# Fitting a minibinder to a Kribbella acetyltransferase

The target, a putative GNAT family acetyltransferase from Kribbella shirazensis: MNDQISYVHAPGKHRYEIRDGETVAGFTQYRLPDDEHVDFVHTEVDEAYNGRGLASGVVGFALADVRAAGKRIIPHCPYVAAWIKRHPGEYDDITDWPRPRG

The starting design, a 75-residue minibinder: DEIREELLAVMEEARAEFIAANGEDEDDDDYIMDEYNYIYKYAYNYIERLAYERGYDFEDLYYILYEIANYFFSQ

In silico complex, binder last:
């Protein structure tokens, strides 16, 4: 049942998806505030797919795609922020951290 | 404040639920990152409910979640 996992960019939906065949098992969602940034705002994985490393996988896939496009990352999504901090030296050079409020 | 304490409690509850369902593996980064996403999603759903049910501004709650998640995940 869960034997066909892939990561797919869905630009029309502004997200990167975890696909199990035709089923969307999860995604990381973004906004495009300008032509130089991809602003990640939400990441989720369906509960049935927990424990398989899929959230980490789709974020890694998405950030690699952002770099390949020559763009920069804004990690407004707390999960994406944590991901970047746990992978030091991989994407720090293209990350613009959200400003603190106030 | 009360919301920050509530979010910490919600995140601890989510961690306990994740472990109960999936076991522990502190040495597996993929497991840790799955645990983090579960905790984040649970807290995100909580602030959606707060915004709807109690009339809070979602953007205000989202920034509180950002602060608290950063704290929680750095421990």
């Amino acid at each position: 049942m869960n034997d066909q996992i892939s990561y797919v960019h869905a630009p029309g939906k502004h997200r990167y998806e975890i696909r199990d065949g035709e089923t969307v098992a999860g995604f990381t969602q973004y906004r495009l505030p300008d032509d130089e940034h991809v602003d990640f705002v939400h990441t989720e994985v369906d509960e049935a797919y927990n424990g398989r490393g899929l959230a980490s996988g789709v974020v890694g896939f998405a950030l690699a795609d952002v770099r390949a496009a020559g763009k920069r990352i804004i990690p407004h999504c707390p999960y994406v922020a944590a991901w970047i901090k746990r992978h030091p030296g991989e994407y720090d050079d293209i990350t613009d951290w959200p400003r603190p409020r106030g | 404040d009360e919301i920050r304490e509530e979010l910490l409690a919600v995140m601890e509850e989510a961690r306990a639920e994740f472990i109960a369902a999936n076991g522990e593996d502190e040495d597996d980064d993929d497991y840790i990152m799955d645990e983090y996403n579960y905790i984040y999603k649970y807290a995100y759903n909580y602030i959606e409910r707060l915004a709807y049910e109690r009339g809070y501004d979602f953007e205000d709650l989202y920034y509180i979640l950002y602060e608290i998640a950063n704290y929680f995940f750095s421990q």

The binder's second helix lies across the target's strand from Val41 to Val45, its loop around Gly51, and the helical face running from Pro78 to Arg86. The third helix reaches the target's His76, Pro78 and the tail around Arg101. None of these binders has been made or assayed, so every structure and outcome here is computed.

Each step applies one or more swaps to the parent sequence, meaning the best design so far, and is judged against it.

## The rim of the interface

What do F18Y, D60M and Y63L together do to the strength of the complex? The binder's Phe18 grazes the target's Asn50, while its Asp60 forms a salt bridge with the target's Arg101 and its Tyr63 rests against that arginine. Nothing notable is predicted, and the parent stays. Tyr18 settles against Asn50, but Met60 and Leu63 find no lasting partner. The gain may offset the losses, or these contacts may matter little.

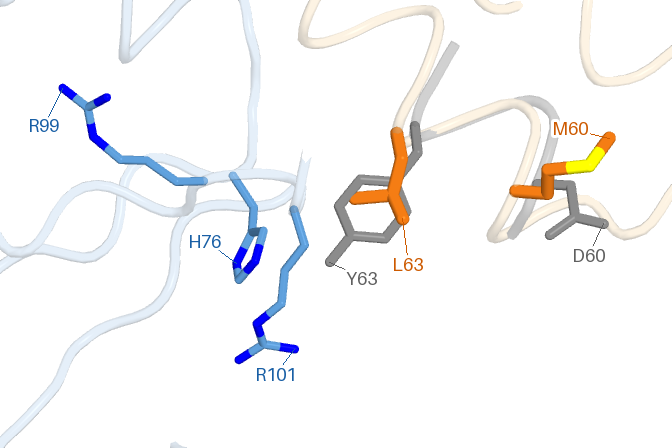
Y63L and D60M near the target's His76, Arg99 and Arg101, with old side chains gray, new ones orange and target residues blue. Here and below, any dashes link polar atoms that lie close in one sampled model; the text follows the consensus of the predictions, so the two can differ.

Is there any binding benefit from I32V, where the binder's isoleucine leans on the target's Arg86? The prediction is no benefit and no harm, so the parent is unchanged. Valine still reaches Arg86, which suggests that the extra carbon adds little.

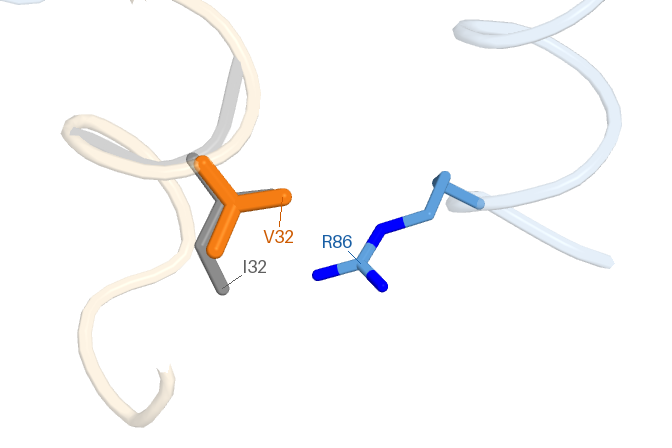
I32V beside the target's Arg86.

Does Y63M alone, replacing the binder's ring against the target's Arg101, make it stickier? No, it is predicted to be far less sticky and is dropped. No reliable bound arrangement emerges. An aromatic ring suits arginine's flat, charged tip, but leucine was tolerated here alongside other swaps, so losing the ring does not fully explain the result.

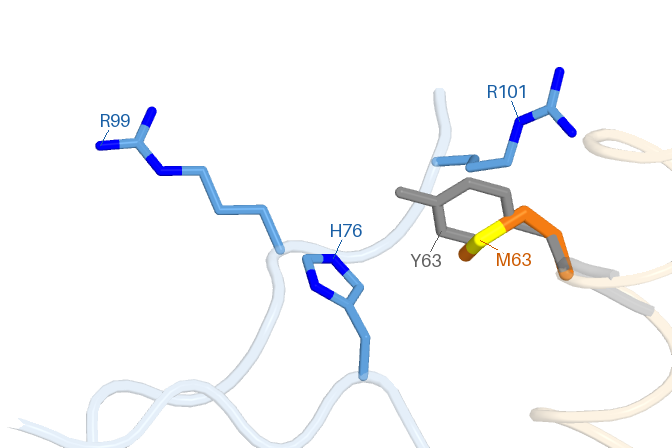
Y63M laid onto the parent's pose, near the target's His76, Arg99 and Arg101.

## Between the target's strand and Pro78

Could Y40F boost predicted affinity? The binder's Tyr40 hydrogen-bonds to the target's His42 and lies against His42, Cys77 and Pro78. No, it is predicted to reduce binding, and the parent stays. Phenylalanine keeps that packing and adds the target's Tyr79, but cannot make the hydrogen bond. The binder's Tyr62 also loses its bond to the target's Cys77 backbone. With a ring this large at position 40, the hydroxyl seems to be useful.

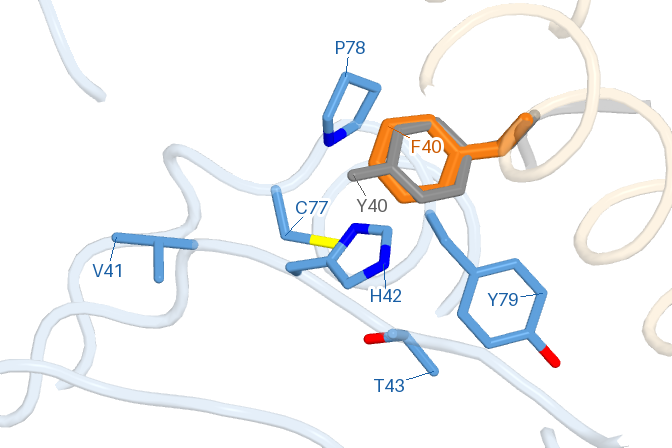
Y40F among the target's His42, Cys77, Pro78 and Tyr79.

What do D34S, N37R and Y38F do to the complex? The binder's Asp34 hydrogen-bonds to the target's backbone at Gly51 and Arg52. Its Asn37 does so at Thr43 and Val45 while touching Ala55 and Tyr79, and its Tyr38 only brushes Glu47 and Asn50. The swaps greatly weaken predicted binding and are discarded. The variant has no dependable placement on the target. A long, charged arginine may fit poorly in asparagine's space, though no swap can be singled out.

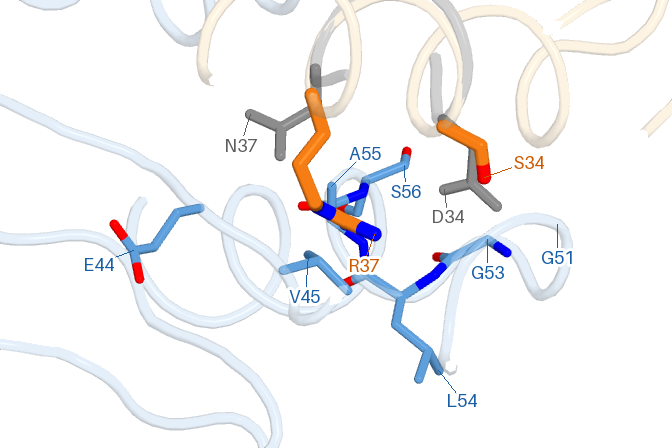
N37R and D34S laid onto the parent's pose, near the target's Val45, Gly51, Gly53 and Ala55.

Does any benefit come from Y66F, where the binder's tyrosine sits against the target's His76, Pro78 and Pro98? None. It is a large predicted liability, and Tyr66 stays. The modelled complex becomes too uncertain to read. Only a hydroxyl is removed, and the parent's contacts do not explain why that matters so much.

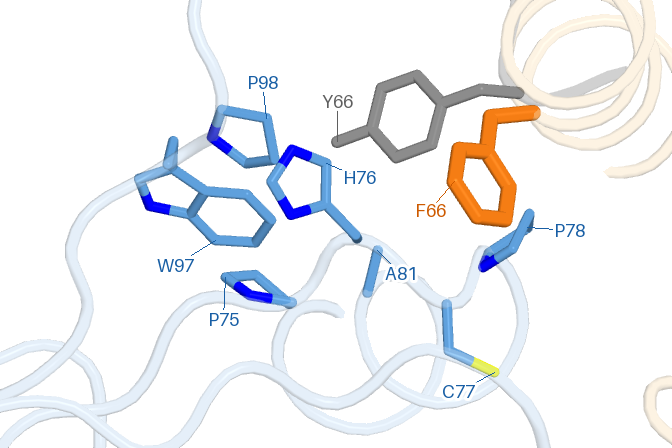
Y66F laid onto the parent's pose, among the target's His76, Pro78 and Pro98.

Does N37F make the binder stickier? It replaces the asparagine that bonds to the target's Thr43 and Val45 backbone and touches Ala55 and Tyr79. Yes, it is predicted to be far stickier, and it becomes the parent sequence. Phe37 packs against Thr43, Glu44, Val45, Ala55 and Tyr79. Elsewhere, the binder's Met33 reaches His87, its Tyr62 reaches Pro78, and its Lys41 forms a salt bridge with Glu44. The binder's Asp30 leaves Gly53, and its Asp34 gives up the bonds to Gly51 and Arg52. Filling this largely nonpolar hollow with a ring appears to outweigh the lost hydrogen bonds.

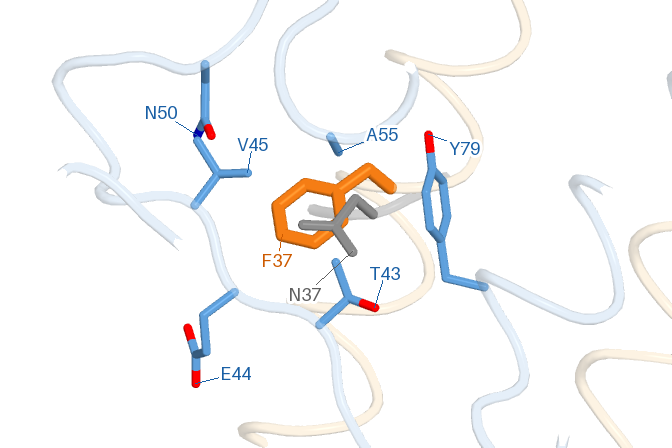
N37F among the target's Thr43, Glu44, Val45, Ala55 and Tyr79.

Could Y62F raise predicted affinity, given that the binder's Tyr62 now bonds to the target's Val41 backbone and touches Pro78? No, binding is expected to stay level, and the parent keeps tyrosine. Phe62 loses the bond but contacts both His76 and Pro78, which may compensate.

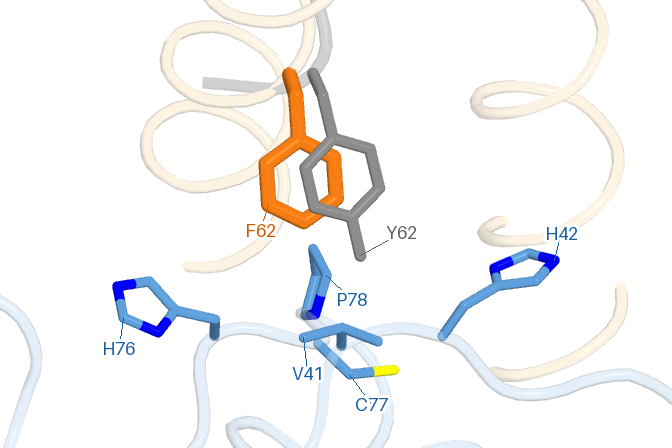
Y62F near the target's Val41, His76 and Pro78.

## Along the target's Tyr79 helix

What do D34F and Y36W do to binding strength? The binder's Asp34 touches the target's Gly51 and now bonds to the Gly53 backbone, while its Tyr36 covers Tyr79, Ala82 and Arg86. The pair is predicted to weaken it sharply and is set aside. No trustworthy pose is found. Both swaps add bulk and one removes a polar partner for the loop, so either could be responsible.

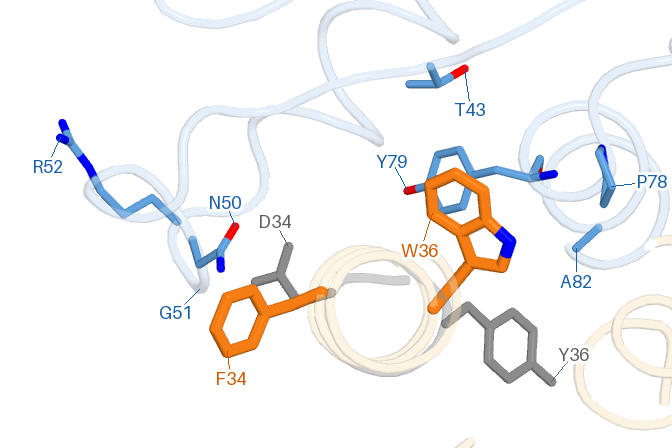
D34F and Y36W laid onto the parent's pose, near the target's Gly51, Arg52, Tyr79 and Ala82.

Is there a benefit from Y36D, which replaces that same binder ring over the target's Tyr79, Ala82 and Arg86? None. It is a predicted liability, and the parent stands. Asp36 keeps Tyr79 and forms a salt bridge with Arg86, but loses Ala82, and the binder's Asp29 loses its own bridge to Arg86. The swap seems merely to move a charge pair while giving up nonpolar cover.

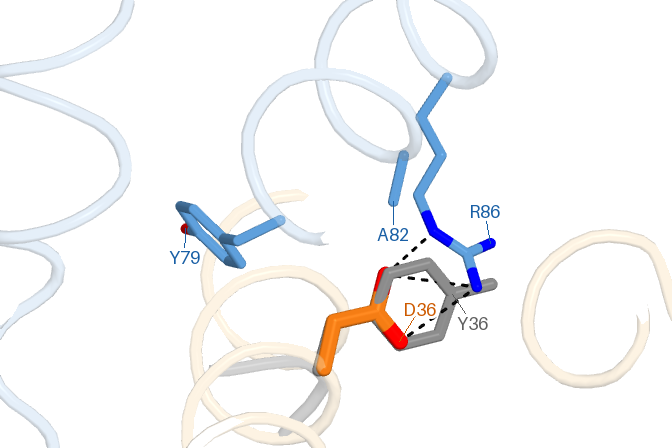
Y36D facing the target's Tyr79, Ala82 and Arg86.

Is the binder stickier with Y66L, in place of its ring against the target's His76, Pro78 and Pro98? No, it is less sticky in the prediction, so Tyr66 remains. Leucine reaches only Pro78, and the binder's Met33 slips off His87. Shorter reach may contribute, although phenylalanine's earlier result suggests that size is not the whole story.

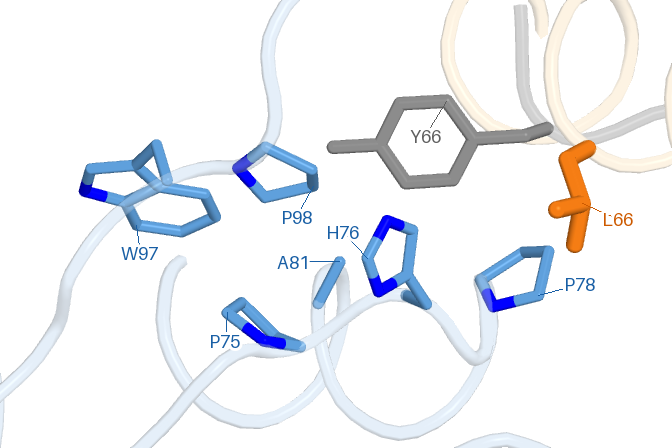
Y66L near the target's His76, Pro78 and Pro98.

Could Y36I and Y40L together boost predicted affinity? The binder's Tyr36 covers the target's Tyr79, Ala82 and Arg86, while its Tyr40 bonds to His42 and lies against His42, Pro78 and Tyr79. Yes, they are predicted to boost binding, and both enter the parent sequence. Ile36 holds Tyr79 and Arg86, and Leu40 holds Pro78 and Tyr79. The binder's Leu65 gains Pro78 and its Asn70 bonds to Lys85. The salt bridges from its Asp29 and Lys41 disappear, as does the contact of its Tyr66 with His76.

Smaller nonpolar side chains may let the helices seat differently, which could explain why losing the His42 bond is acceptable here but was not with Y40F. Neither swap is tried alone, so the credit belongs to the pair.

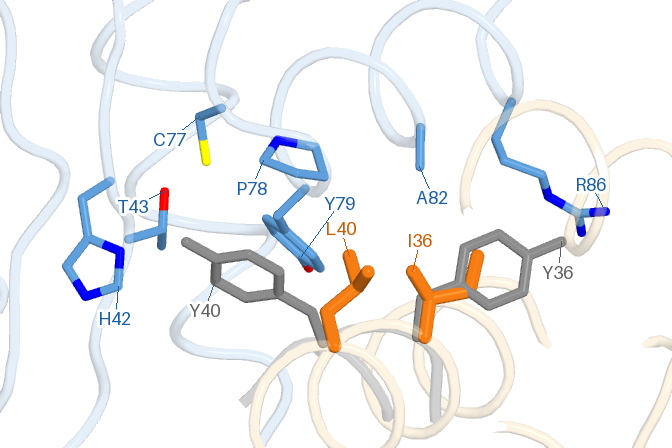
Y40L and Y36I along the target's His42, Pro78, Tyr79, Ala82 and Arg86.

What does Y62F do in this parent, where the binder's Tyr62 still bonds to the target's Val41 backbone and touches Pro78? It greatly weakens the predicted complex and is not kept. Phe62 contacts only Pro78, and the binder's Tyr63 leaves Pro100. New contacts from its Tyr66 to Pro75 and His76, and from its Asp34 to Arg52, do not make up for this. Perhaps the Val41 bond matters more once Tyr40 no longer holds the same strand. A swap that is neutral in one background can be costly in another.

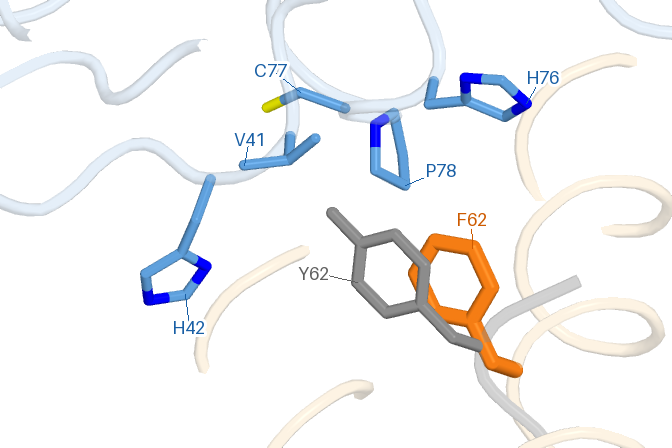
Y62F beside the target's Val41, His42 and Pro78.

## The binder's second helix and its neighbours

Does M33I bring any benefit? The binder's Met33 nestles among the target's Ser56, Tyr79, Trp83, Arg86 and His87, and its backbone bonds to Tyr79. None is predicted. It is a major liability, and methionine stays. The variant cannot be placed with confidence. Isoleucine is shorter and branches near the backbone, so it may be unable to follow methionine's path into this pocket.

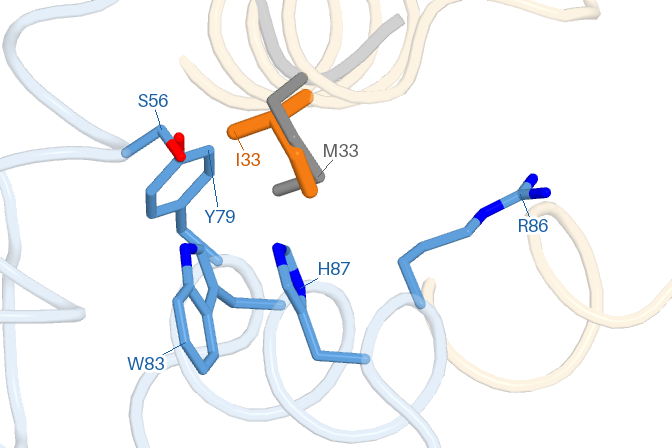
M33I laid onto the parent's pose, among the target's Ser56, Tyr79, Trp83, Arg86 and His87.

Does D34N make the binder stickier, at the aspartate that touches the target's Gly51 and bonds to the Gly53 backbone? No, it is modelled as about equally sticky, and the parent is retained. Asn34 bonds to the backbone of both glycines, while the binder's Ile36 gains Ala82 and its Tyr66 regains His76. A small polar group seems sufficient here, charged or not.

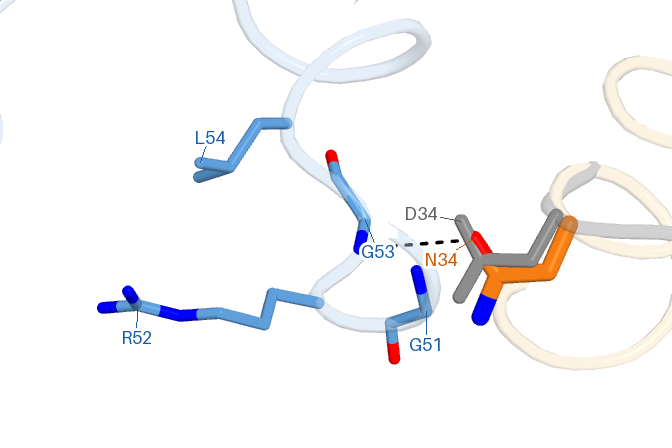
D34N against the target's Gly51, Arg52 and Gly53.

Could F37H with Y66M increase predicted affinity? The binder's Phe37 spans the target's Thr43, Glu44, Val45, Ala55 and Tyr79, and its Tyr66 now touches Pro98. No, the pair is expected to reduce binding and is left behind. His37 loses Thr43 and Glu44, while Met66 touches His76 and Pro98. The binder's Tyr62 and Tyr63 also meet His76 and its Ile36 gains Ala82, but Tyr63 leaves Pro100. A smaller, more polar ring may fill the hollow less well, though the other swaps at position 66 were also unfavorable.

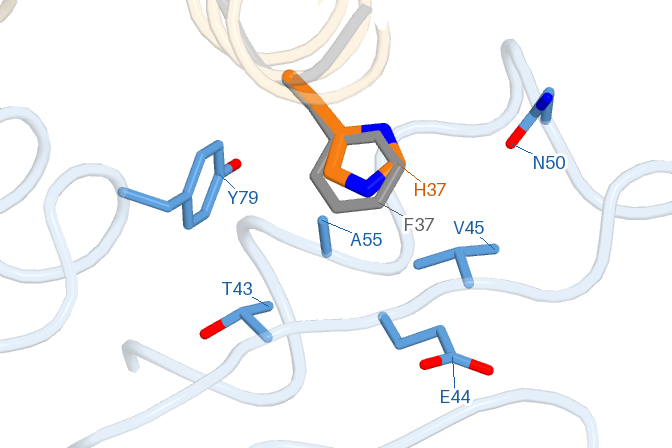
F37H among the target's Thr43, Glu44, Val45, Ala55 and Tyr79.

What do M33W, Y62F and A69V do to the complex? The binder's Met33 fills the pocket by the target's Tyr79 and Trp83, its Tyr62 bonds to the Val41 backbone, and its Ala69 scarcely reaches Pro78. They weaken predicted binding greatly, so the parent stays. Trp33 adds Ala82, Phe62 touches His76 and Pro78, and Val69 meets Pro78, Ala81 and Ala82. However, the binder shifts toward the Gly51 loop, with its Ile32 and Ile36 leaving Arg86 and its Asp29 leaving His87. Added bulk may push it aside, but Y62F alone was already very costly in this parent.

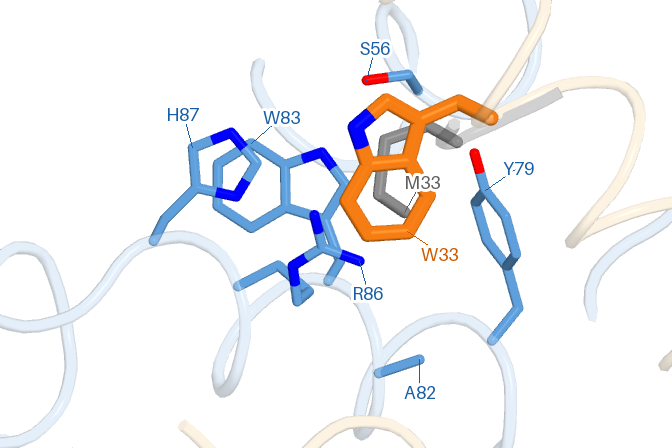
M33W among the target's Ser56, Tyr79, Ala82, Trp83, Arg86 and His87.

Is there a benefit from D29L, Y31Q and Y38Q? The binder's Asp29 hydrogen-bonds to the target's His87, while its Tyr31 and Tyr38 have no stable partner on the target. Yes, there is a predicted benefit, and all three join the parent sequence. Leu29 packs against His87, and neither glutamine engages the target. The binder's Ile36 gains Ala82 and its Phe73 backbone bonds to Arg86, although its Ile32 leaves that arginine. Leucine may extend the nonpolar patch around Met33, and the glutamines may suit exposed helix positions, but their effects cannot be separated.

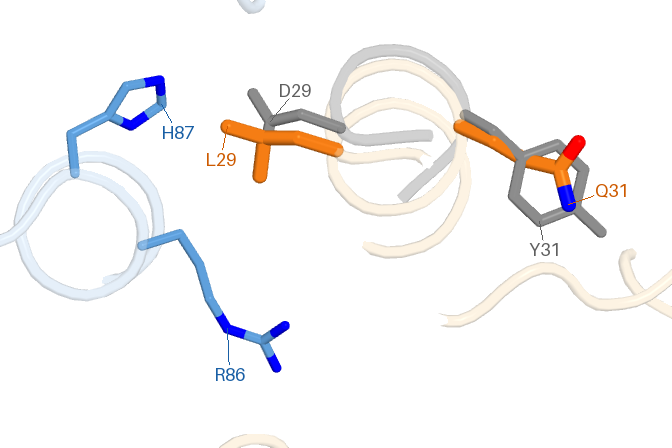
D29L and Y31Q, with the target's Arg86 and His87.

Does Y42R make the binder stickier, at a binder tyrosine with no persistent target contact? No, it is predicted to be about equally sticky, and the parent stands. Arg42 finds no partner either, which probably explains the small effect. The binder's Met33 loses Ser56 and its backbone bond to Tyr79, and its Asp34 stops packing on Gly51, without evident cost.

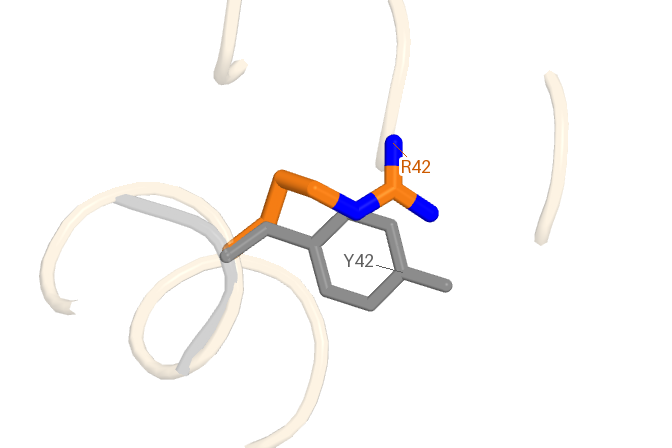
Y42R, with no target residue close enough to be drawn.

## What this target wants

The best design carries N37F, the pair Y36I and Y40L, and the trio D29L, Y31Q and Y38Q. It is predicted to bind far better than the start, with a confidently modelled interface.

Its sequence is: DEIREELLAVMEEARAEFIAANGEDEDDLDQIMDEIFQILKYAYNYIERLAYERGYDFEDLYYILYEIANYFFSQ

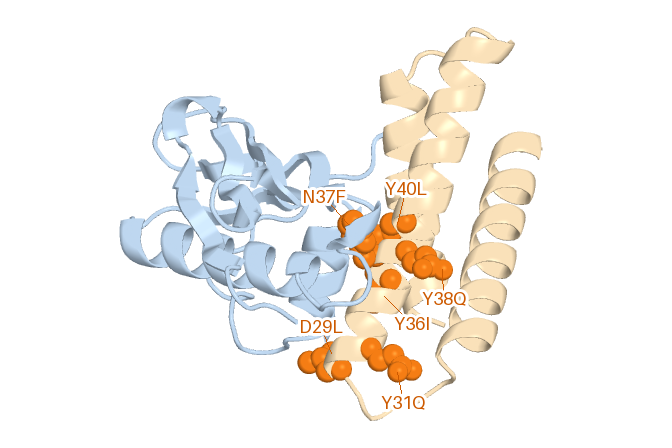
The final complex, with the target pale blue, the binder pale orange and side chains that differ from the start as orange spheres.

The predictions favor a nonpolar stripe on the binder's second helix, built around the target's Tyr79. Phenylalanine at binder position 37, the clearest single gain, fills the hollow by the target's Val45 and Ala55. Flexible methionine at 33 suits the pocket by Trp83. Medium-sized aliphatic side chains at 36 and 40 work as a pair over Tyr79 and Pro78, and leucine at 29 fits against His87.

Around that stripe, the predictions favor a small polar residue at binder position 34 for the target's glycine loop. They also favor keeping the third helix's tyrosines: 62 for the target's Val41 backbone, 66 for His76, Pro78 and Pro98, and, less certainly, 63 for Pro100 and Arg101. Binder positions 32 and 42 appear more forgiving.

They argue against isoleucine at 33, aspartate at 36, and added bulk at 34 and 36 together. Removing a tyrosine hydroxyl is risky even when the ring remains. Extra contacts or a new salt bridge do not guarantee better predicted binding, so each swap is best judged in the sequence that will carry it.